Nanobody design against DNA polymerase subunit beta

The target is DNA polymerase subunit beta from Geminocystaceae, possibly a single domain: MLLLSHSEIEQRLKISLNQLFDICQQYNIKEMALFGSILRDDFNNKSDIDFLISFQPNTPQGLLTISKLKSHLESLLNYPVDITIKDSLKDGDNWIRRNEILNTAQTIYE

The starting nanobody, numbered sequentially rather than by an antibody scheme: QVQLVESGGGLVQAEGSLRLSCLVSGDLFSTNYVGWYRQAPGKQREFVARIGPSGSTFYADSVRGRFTISKDNSKKTLYLQMGSLQPEDTAVYYCRLLSYESYWGQGTQVTVSS

The two are predicted to dock like this:
Amino acid sequence: MLLLSHSEIEQRLKISLNQLFDICQQYNIKEMALFGSILRDDFNNKSDIDFLISFQPNTPQGLLTISKLKSHLESLLNYPVDITIKDSLKDGDNWIRRNEILNTAQTIYE
Amino acid sequence: QVQLVESGGGLVQAEGSLRLSCLVSGDLFSTNYVGWYRQAPGKQREFVARIGPSGSTFYADSVRGRFTISKDNSKKTLYLQMGSLQPEDTAVYYCRLLSYESYWGQGTQVTVSS
Repeated sequence: MLLLSHSEIEQRLKISLNQLFDICQQYNIKEMALFGSILRDDFNNKSDIDFLISFQPNTPQGLLTISKLKSHLESLLNYPVDITIKDSLKDGDNWIRRNEILNTAQTIYE
Repeated sequence: QVQLVESGGGLVQAEGSLRLSCLVSGDLFSTNYVGWYRQAPGKQREFVARIGPSGSTFYADSVRGRFTISKDNSKKTLYLQMGSLQPEDTAVYYCRLLSYESYWGQGTQVTVSS
């Protein structure tokens, strides 16, 4: 089962989720979800943290903004971070990967 | 499996106070963030406050300083103490648990008269 309580997620990430919520507010994030190894039993200190993110309407989303968000999350978590923008999955060629991410992601902020 | 039941709503005069309660069934209450949302007539549902497993709280700017969220894990009950109420606080207030799925209560009406 890939579903975790917020307490279990906080234990794995070693932070309060309110710290992530503050970042979401700072970057005008509408929704943040976790997917990938953080939700599995093989999660370890070498794993990446995979975020699925959508932004509020009319939010600037340039490469510099995403790079700053990635760096901020990595500084907070002390893990490598990968950011996937939810709308970008609609444009991808690999619908199997898209469906896997969307069906397994666990929303933590909205 | 999970049910959330709000209570404590009603009619109150401006500048008054009200305490909302939400009873949460099941095992998810103590280990997840739980919170309050509200929906005024003709508006989208908006976040009000939430509280985490360790008791850490977070408030929308519009209610910070006037509302206090708290919980009692032994009673599986979430509370919202609302003070300095204004007519713009009039809304249906919803209890929410967001875990692996989103769980909502049926809502309780709060009406603040001028």

However plausible they look, all structures and binding effects here are computed, not measured.

1. Is a colleague right to think that changing the binder's Tyr100 to Arg weakens binding? Result: No, predicted binding is stronger, and this mutant becomes the current lead. In CDR3, Arg100 still rests against target Leu3 and adds a hydrogen bond to the Ala105 backbone, which its long, polar side chain can reach. Binder Ser56 also gains a backbone hydrogen bond to target Asn18.

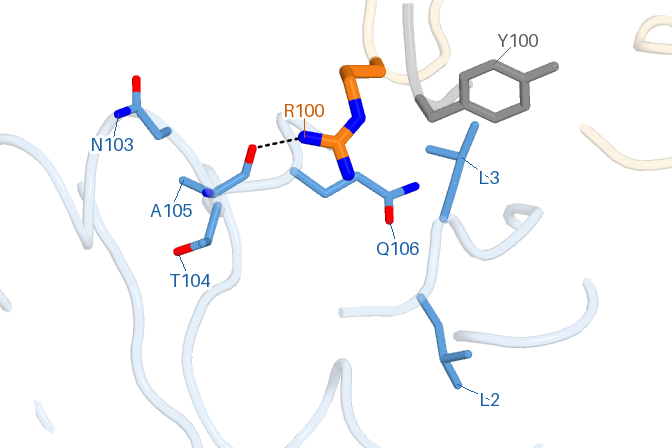
Tyr100 to Arg near Leu3 and Ala105, with the old side chain gray, the new orange and target residues blue. In every panel, a dashed line is a polar contact in that particular model; the text counts only contacts that most of the models share.

2. Do Tyr33 to Thr and Phe58 to Asn make the binder less effective? Result: Yes, predicted binding is weaker. In CDR1, Tyr33 reached target His6, Glu10, Ser16, Leu17, Asn18 and Phe21, whereas threonine holds only His6. In CDR2, Asn58 trades packing against target Asp22 and Gln25 for hydrogen bonds to Asn18 and Asp22 and contact with Phe21. That may not repay the lost ring contacts.

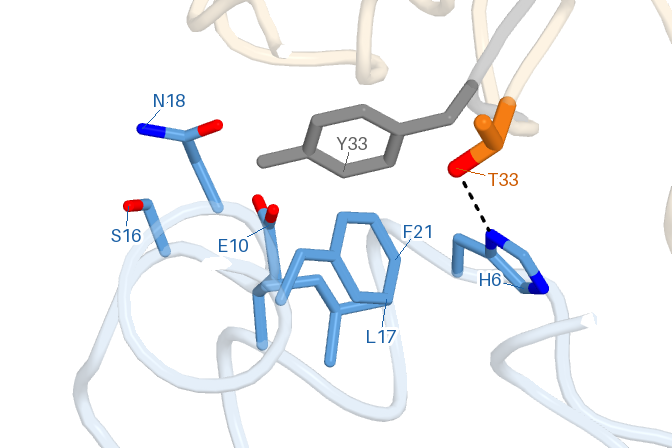
Tyr33 to Thr near target His6, Glu10 and Phe21.

3. Would you expect Tyr33 to Thr, Ser56 to Gly and Phe58 to Asn to help? Result: Yes, predicted binding improves greatly, and this becomes the current lead. Only Gly56 distinguishes it from the previous mutant. This CDR2 position gives up its hydrogen bonds to target Asn18, while Thr33 now meets Phe21 and Asn58 bonds to Asp22 and Gln25. Binder Arg50 also bonds to the target's Glu110 backbone. Small, flexible glycine probably lets its neighbours settle closer.

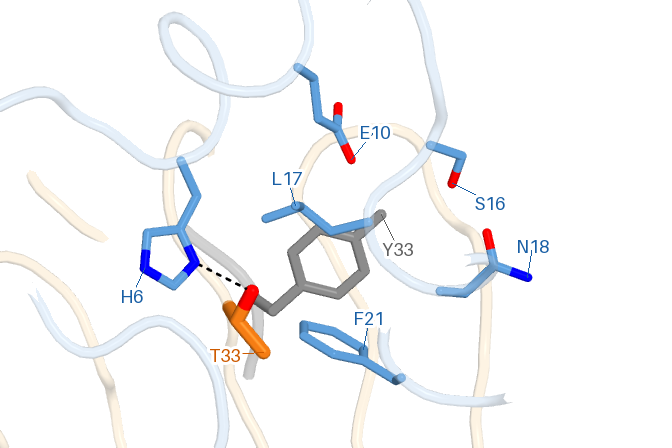
Tyr33 to Thr in this mutant, near target His6, Asn18 and Phe21.

4. If we swap Thr33 to Ile and Asn58 to Ile, does the binder hold on differently? Result: Yes, it is predicted to hold far less well, and no reliable complex emerges. Isoleucine cannot make the side-chain hydrogen bonds from Thr33 to target His6 or from Asn58 to Asp22 and Gln25. Either loss could be responsible.

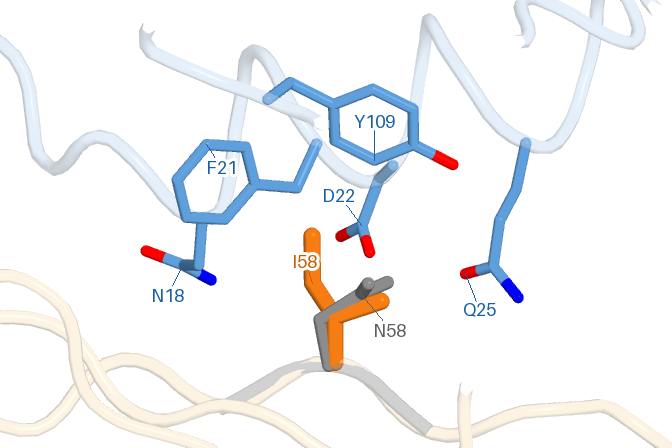
Asn58 to Ile, overlaid on the earlier pose, near target Phe21, Asp22 and Gln25.

5. Is a colleague right that Thr31 to Asn with Asn58 to Phe binds more poorly? Result: Yes, far more poorly by prediction, with no settled binding mode. Thr31 in CDR1 lay against target Ser7 and paired its backbone with His6 and Ser7, which asparagine might disturb. Phenylalanine, although the original residue at 58, cannot supply the lead's hydrogen bonds to target Asp22 and Gln25.

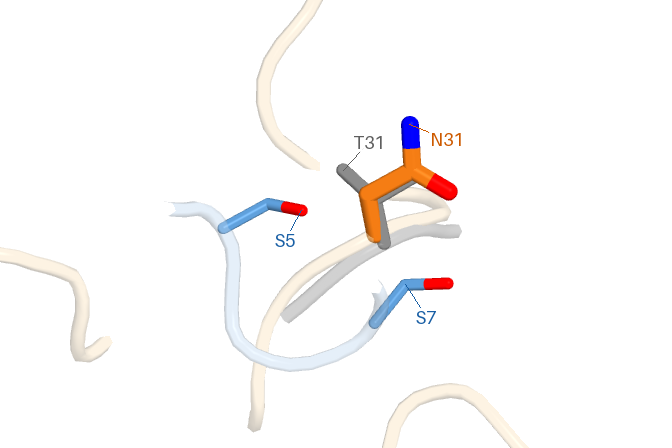
Thr31 to Asn near target Ser5 and Ser7.

6. Do Ser30 to Thr and Arg100 to Tyr render the binder less effective? Result: No, it is predicted to be more effective, and this becomes the current lead. Either residue at 30, in CDR1, only grazes target Ser7. Arg100 had by now lost its bond to target Ala105 and touched only Leu3, while tyrosine covers Leu3 and Gln106. The better residue at 100 may therefore depend on context, though Thr30 could contribute.

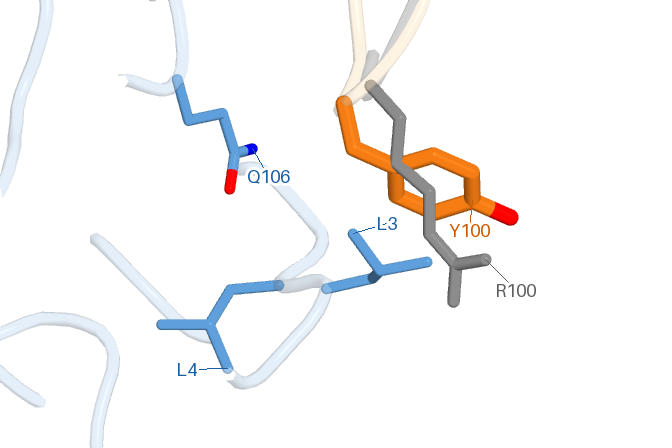
Arg100 to Tyr near target Leu3 and Gln106.

7. Should Ser54 to Tyr, Tyr59 to Leu and Tyr100 to Phe help the binder engage? Result: No, predicted engagement is much poorer, and the binder's placement is uncertain. Ser54 in CDR2 hydrogen-bonded to target Glu10 and Ser16, where a ring may not fit. Tyr59, also in CDR2, bonded to target Gln25 through its backbone, which leucine shares, and Phe100 loses only a hydroxyl. Position 54 is thus a plausible but unproven cause.

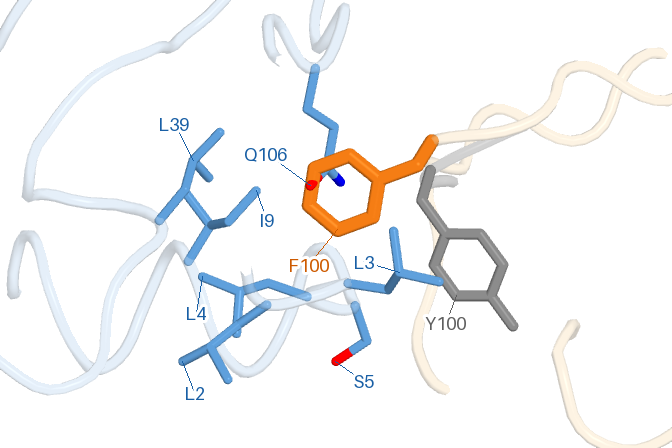
Tyr100 to Phe, overlaid on the earlier pose, near target Leu3 and Gln106.

8. Does swapping Gly56 to Ser change the binder's hold? Result: Yes, the predicted hold is much weaker. Serine presses against target Asn18, which glycine only brushed, and binder Thr57 gains a backbone bond there. However, Thr33 and Asn58 both lose target Phe21, and Ser54 loses its bond to Glu10. Even a small side chain seems to prop the loop away from more valuable contacts.

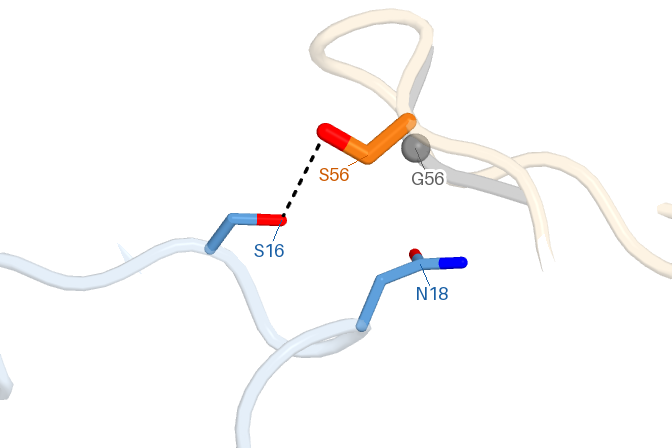
Gly56 to Ser near target Ser16 and Asn18.

9. Would you agree with a colleague that Gly56 to Asn with Tyr100 to Asn binds more poorly? Result: Yes, predicted binding falls sharply, and no dependable pose is found. Asparagine puts more bulk beside target Asn18 than serine did. At 100, it offers less surface than tyrosine for covering target Leu3 and Gln106. Both may matter.

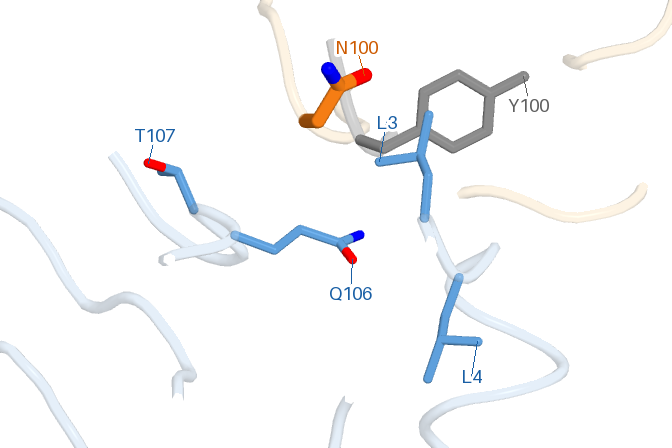
Tyr100 to Asn near target Leu3 and Gln106.

10. Do Asn32 to Asp, Thr33 to Val and Pro53 to Asn make the binder less effective? Result: Yes, much less in the prediction, which cannot place it with confidence. All three positions contacted target His6. In CDR1, Asp32 lacks the amide that could donate to the His6 backbone, and Val33 lacks threonine's hydroxyl. In CDR2, Asn53 replaces a rigid ring that also lay against target Ser7 and Glu10. Their effects cannot be separated.

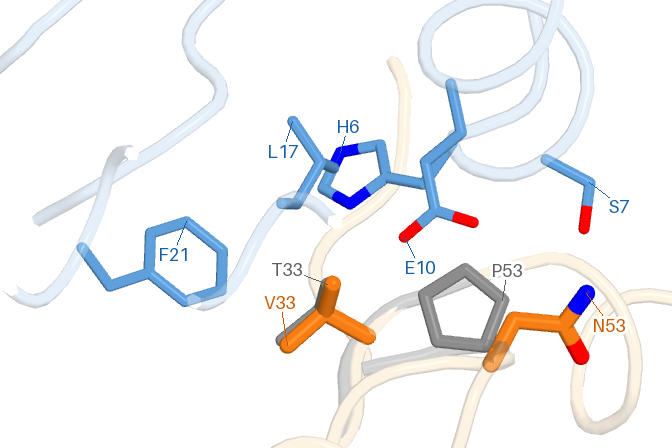
Thr33 to Val and Pro53 to Asn, overlaid on the earlier pose, near target His6, Glu10 and Phe21.

11. Would you expect Arg50 to Tyr and Arg96 to Lys to aid engagement? Result: No, they are predicted to hinder it severely, leaving no convincing complex. Arg50 in CDR2 lay against target Phe21 and Tyr109 and bonded to the Glu110 backbone, while Arg96 in CDR3 formed a salt bridge with Glu110. Tyrosine removes one charge, and lysine keeps the other with a different geometry, so the grip on Glu110 may suffer.

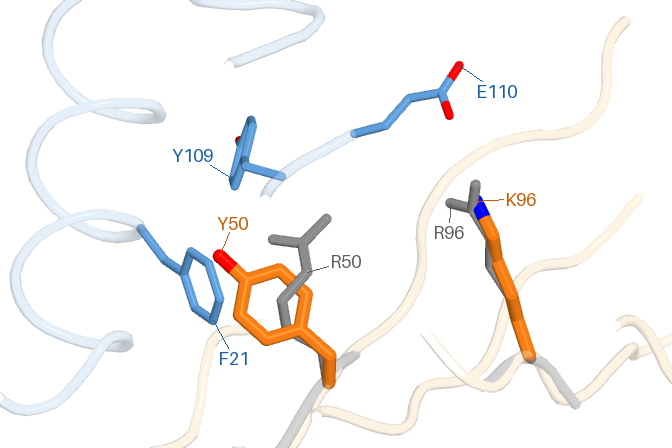
Arg50 to Tyr and Arg96 to Lys, overlaid on the earlier pose, near target Phe21, Tyr109 and Glu110.

12. With Thr33 to Ser and Ser54 to Gly swapped in, does the binder hold differently? Result: Yes, its computed hold is far weaker and its position unresolved. Ser33 keeps a hydroxyl but drops the methyl that probably helped it nestle against target His6 and Phe21. Gly54 has no hydroxyl for target Glu10 and Ser16. Either trim could be costly.

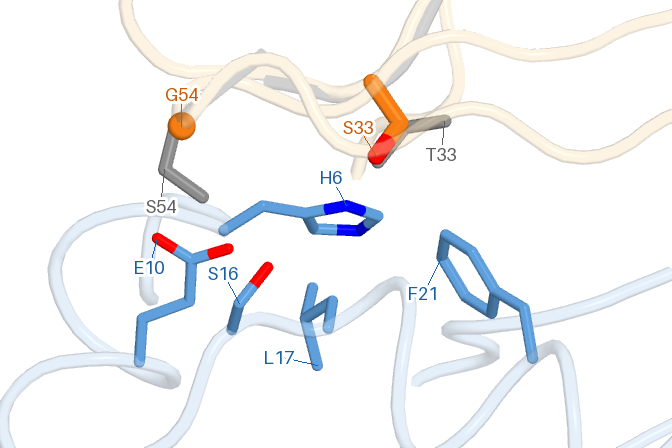
Thr33 to Ser and Ser54 to Gly, overlaid on the earlier pose, near target His6, Glu10, Ser16 and Phe21.

13. Is a colleague right that Asn32 to Asp, Ser54 to Thr and Tyr100 to Met weaken binding? Result: Yes, greatly by prediction, and no trustworthy pose remains. Asp32 again endangers the bond to the target's His6 backbone. Thr54 adds a methyl near target Glu10 and Ser16, and Met100 removes the ring from Leu3 and Gln106. No one replacement can be blamed.

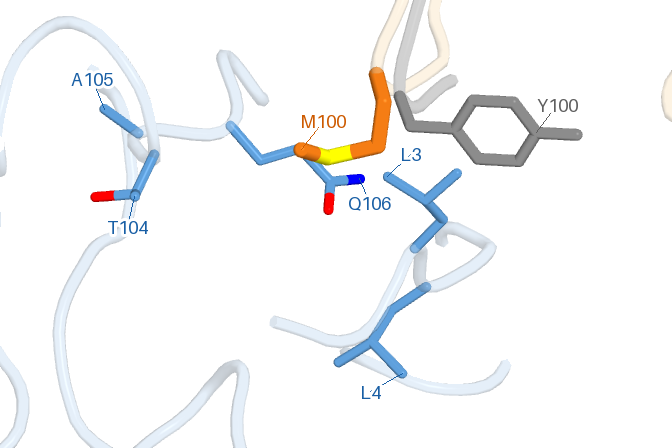
Tyr100 to Met, overlaid on the earlier pose, near target Leu3 and Gln106.

14. Does Ser54 to Asn alone make the binder less effective? Result: Yes, it is predicted to be far less effective, with no clear binding mode. Asparagine can form hydrogen bonds but is longer than serine. Bonding to both target Glu10 and Ser16 seems to need a small, precisely placed hydroxyl.

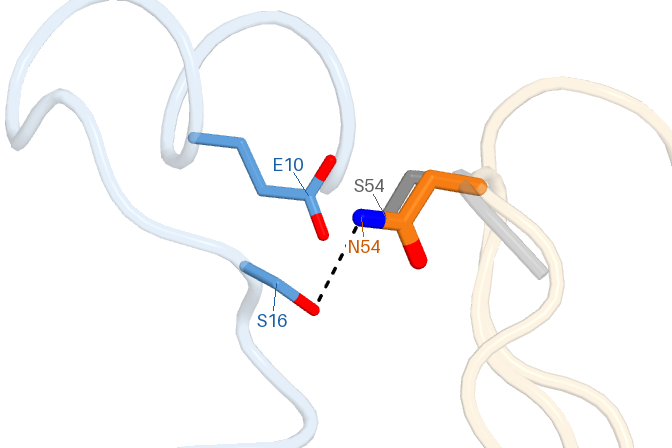
Ser54 to Asn near target Glu10 and Ser16.

15. Would you expect Arg50 to Thr to help? Result: No, predicted engagement drops steeply, and the complex is poorly defined. Short, neutral threonine probably cannot both span target Phe21 and Tyr109 and reach the Glu110 backbone. Arg96 is untouched, so Arg50 appears important in its own right.

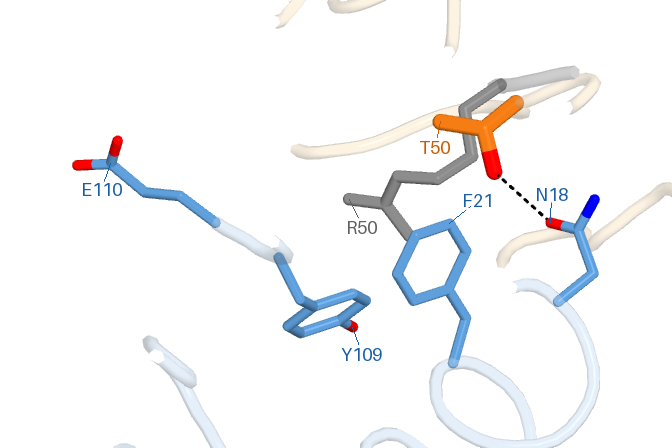
Arg50 to Thr near target Phe21, Tyr109 and Glu110.

16. If we swap Arg50 to Asn, Ser54 to Thr and Tyr100 to Lys, does the hold change? Result: Yes, it is predicted to be much weaker, without a credible pose. Asn50 lacks arginine's reach toward target Glu110, Thr54 may crowd Glu10 and Ser16, and Lys100 gives up the ring against Leu3 and Gln106. Losing Arg50 could suffice, judging from the previous mutant.

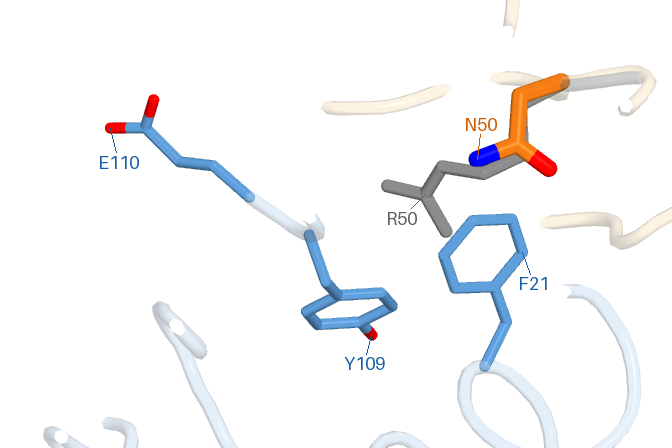
Arg50 to Asn, overlaid on the earlier pose, near target Phe21, Tyr109 and Glu110.

17. Is a colleague right that Thr31 to Ser, Ser54 to Thr and Gly56 to Asn bind more poorly? Result: Yes, predicted binding is far poorer, and the binder finds no well-defined position. Ser31 loses a methyl beside target Ser7, while the other replacements add bulk near Glu10, Ser16 and Asn18. Crowding in CDR2 would fit the earlier results, but is not isolated here.

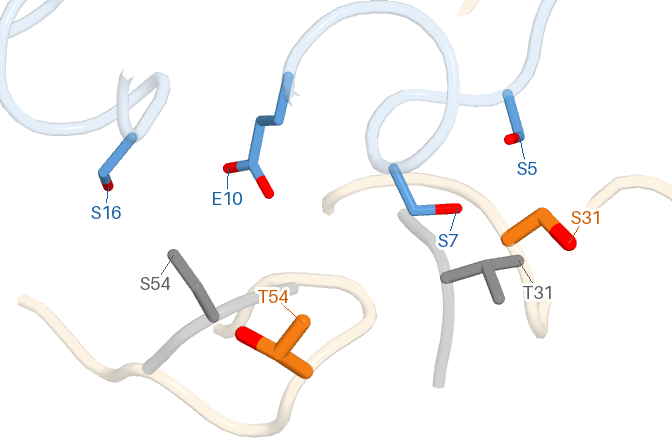
Thr31 to Ser and Ser54 to Thr near target Ser7, Glu10 and Ser16.

The best design is mutant 6, which carries Ser30 to Thr, Tyr33 to Thr, Ser56 to Gly and Phe58 to Asn, with Tyr100 restored. It has a confidently modelled interface and is predicted to bind far better than the start: QVQLVESGGGLVQAEGSLRLSCLVSGDLFTTNTVGWYRQAPGKQREFVARIGPSGGTNYADSVRGRFTISKDNSKKTLYLQMGSLQPEDTAVYYCRLLSYESYWGQGTQVTVSS

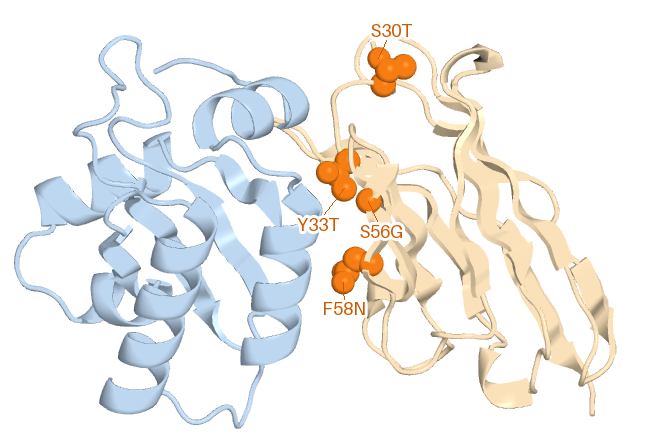
The final complex, with the target pale blue, the binder pale orange and side chains that differ from the start as orange spheres.

What does this target want? The predictions favor binder Thr31, Asn32, Thr33, Pro53 and Leu98 gathered around target His6, with backbone hydrogen bonds and close packing. They favor Ser54's small hydroxyl for target Glu10 and Ser16, and Asn58's amide for Asp22 and Gln25. Long, positive Arg50 and Arg96 suit target Glu110, and Tyr100 covers Leu3 and Gln106, although arginine did better there in the starting context.

The clearest preferences, each isolated by a single replacement, are arginine at 50, serine at 54 and glycine at 56, without which the Thr33 and Asn58 pairing fares poorly. The predictions argue against shortening 50, enlarging 54 or adding a side chain at 56. Less certainly, since these were tested only in combination, they discourage making 33 and 58 nonpolar in this design.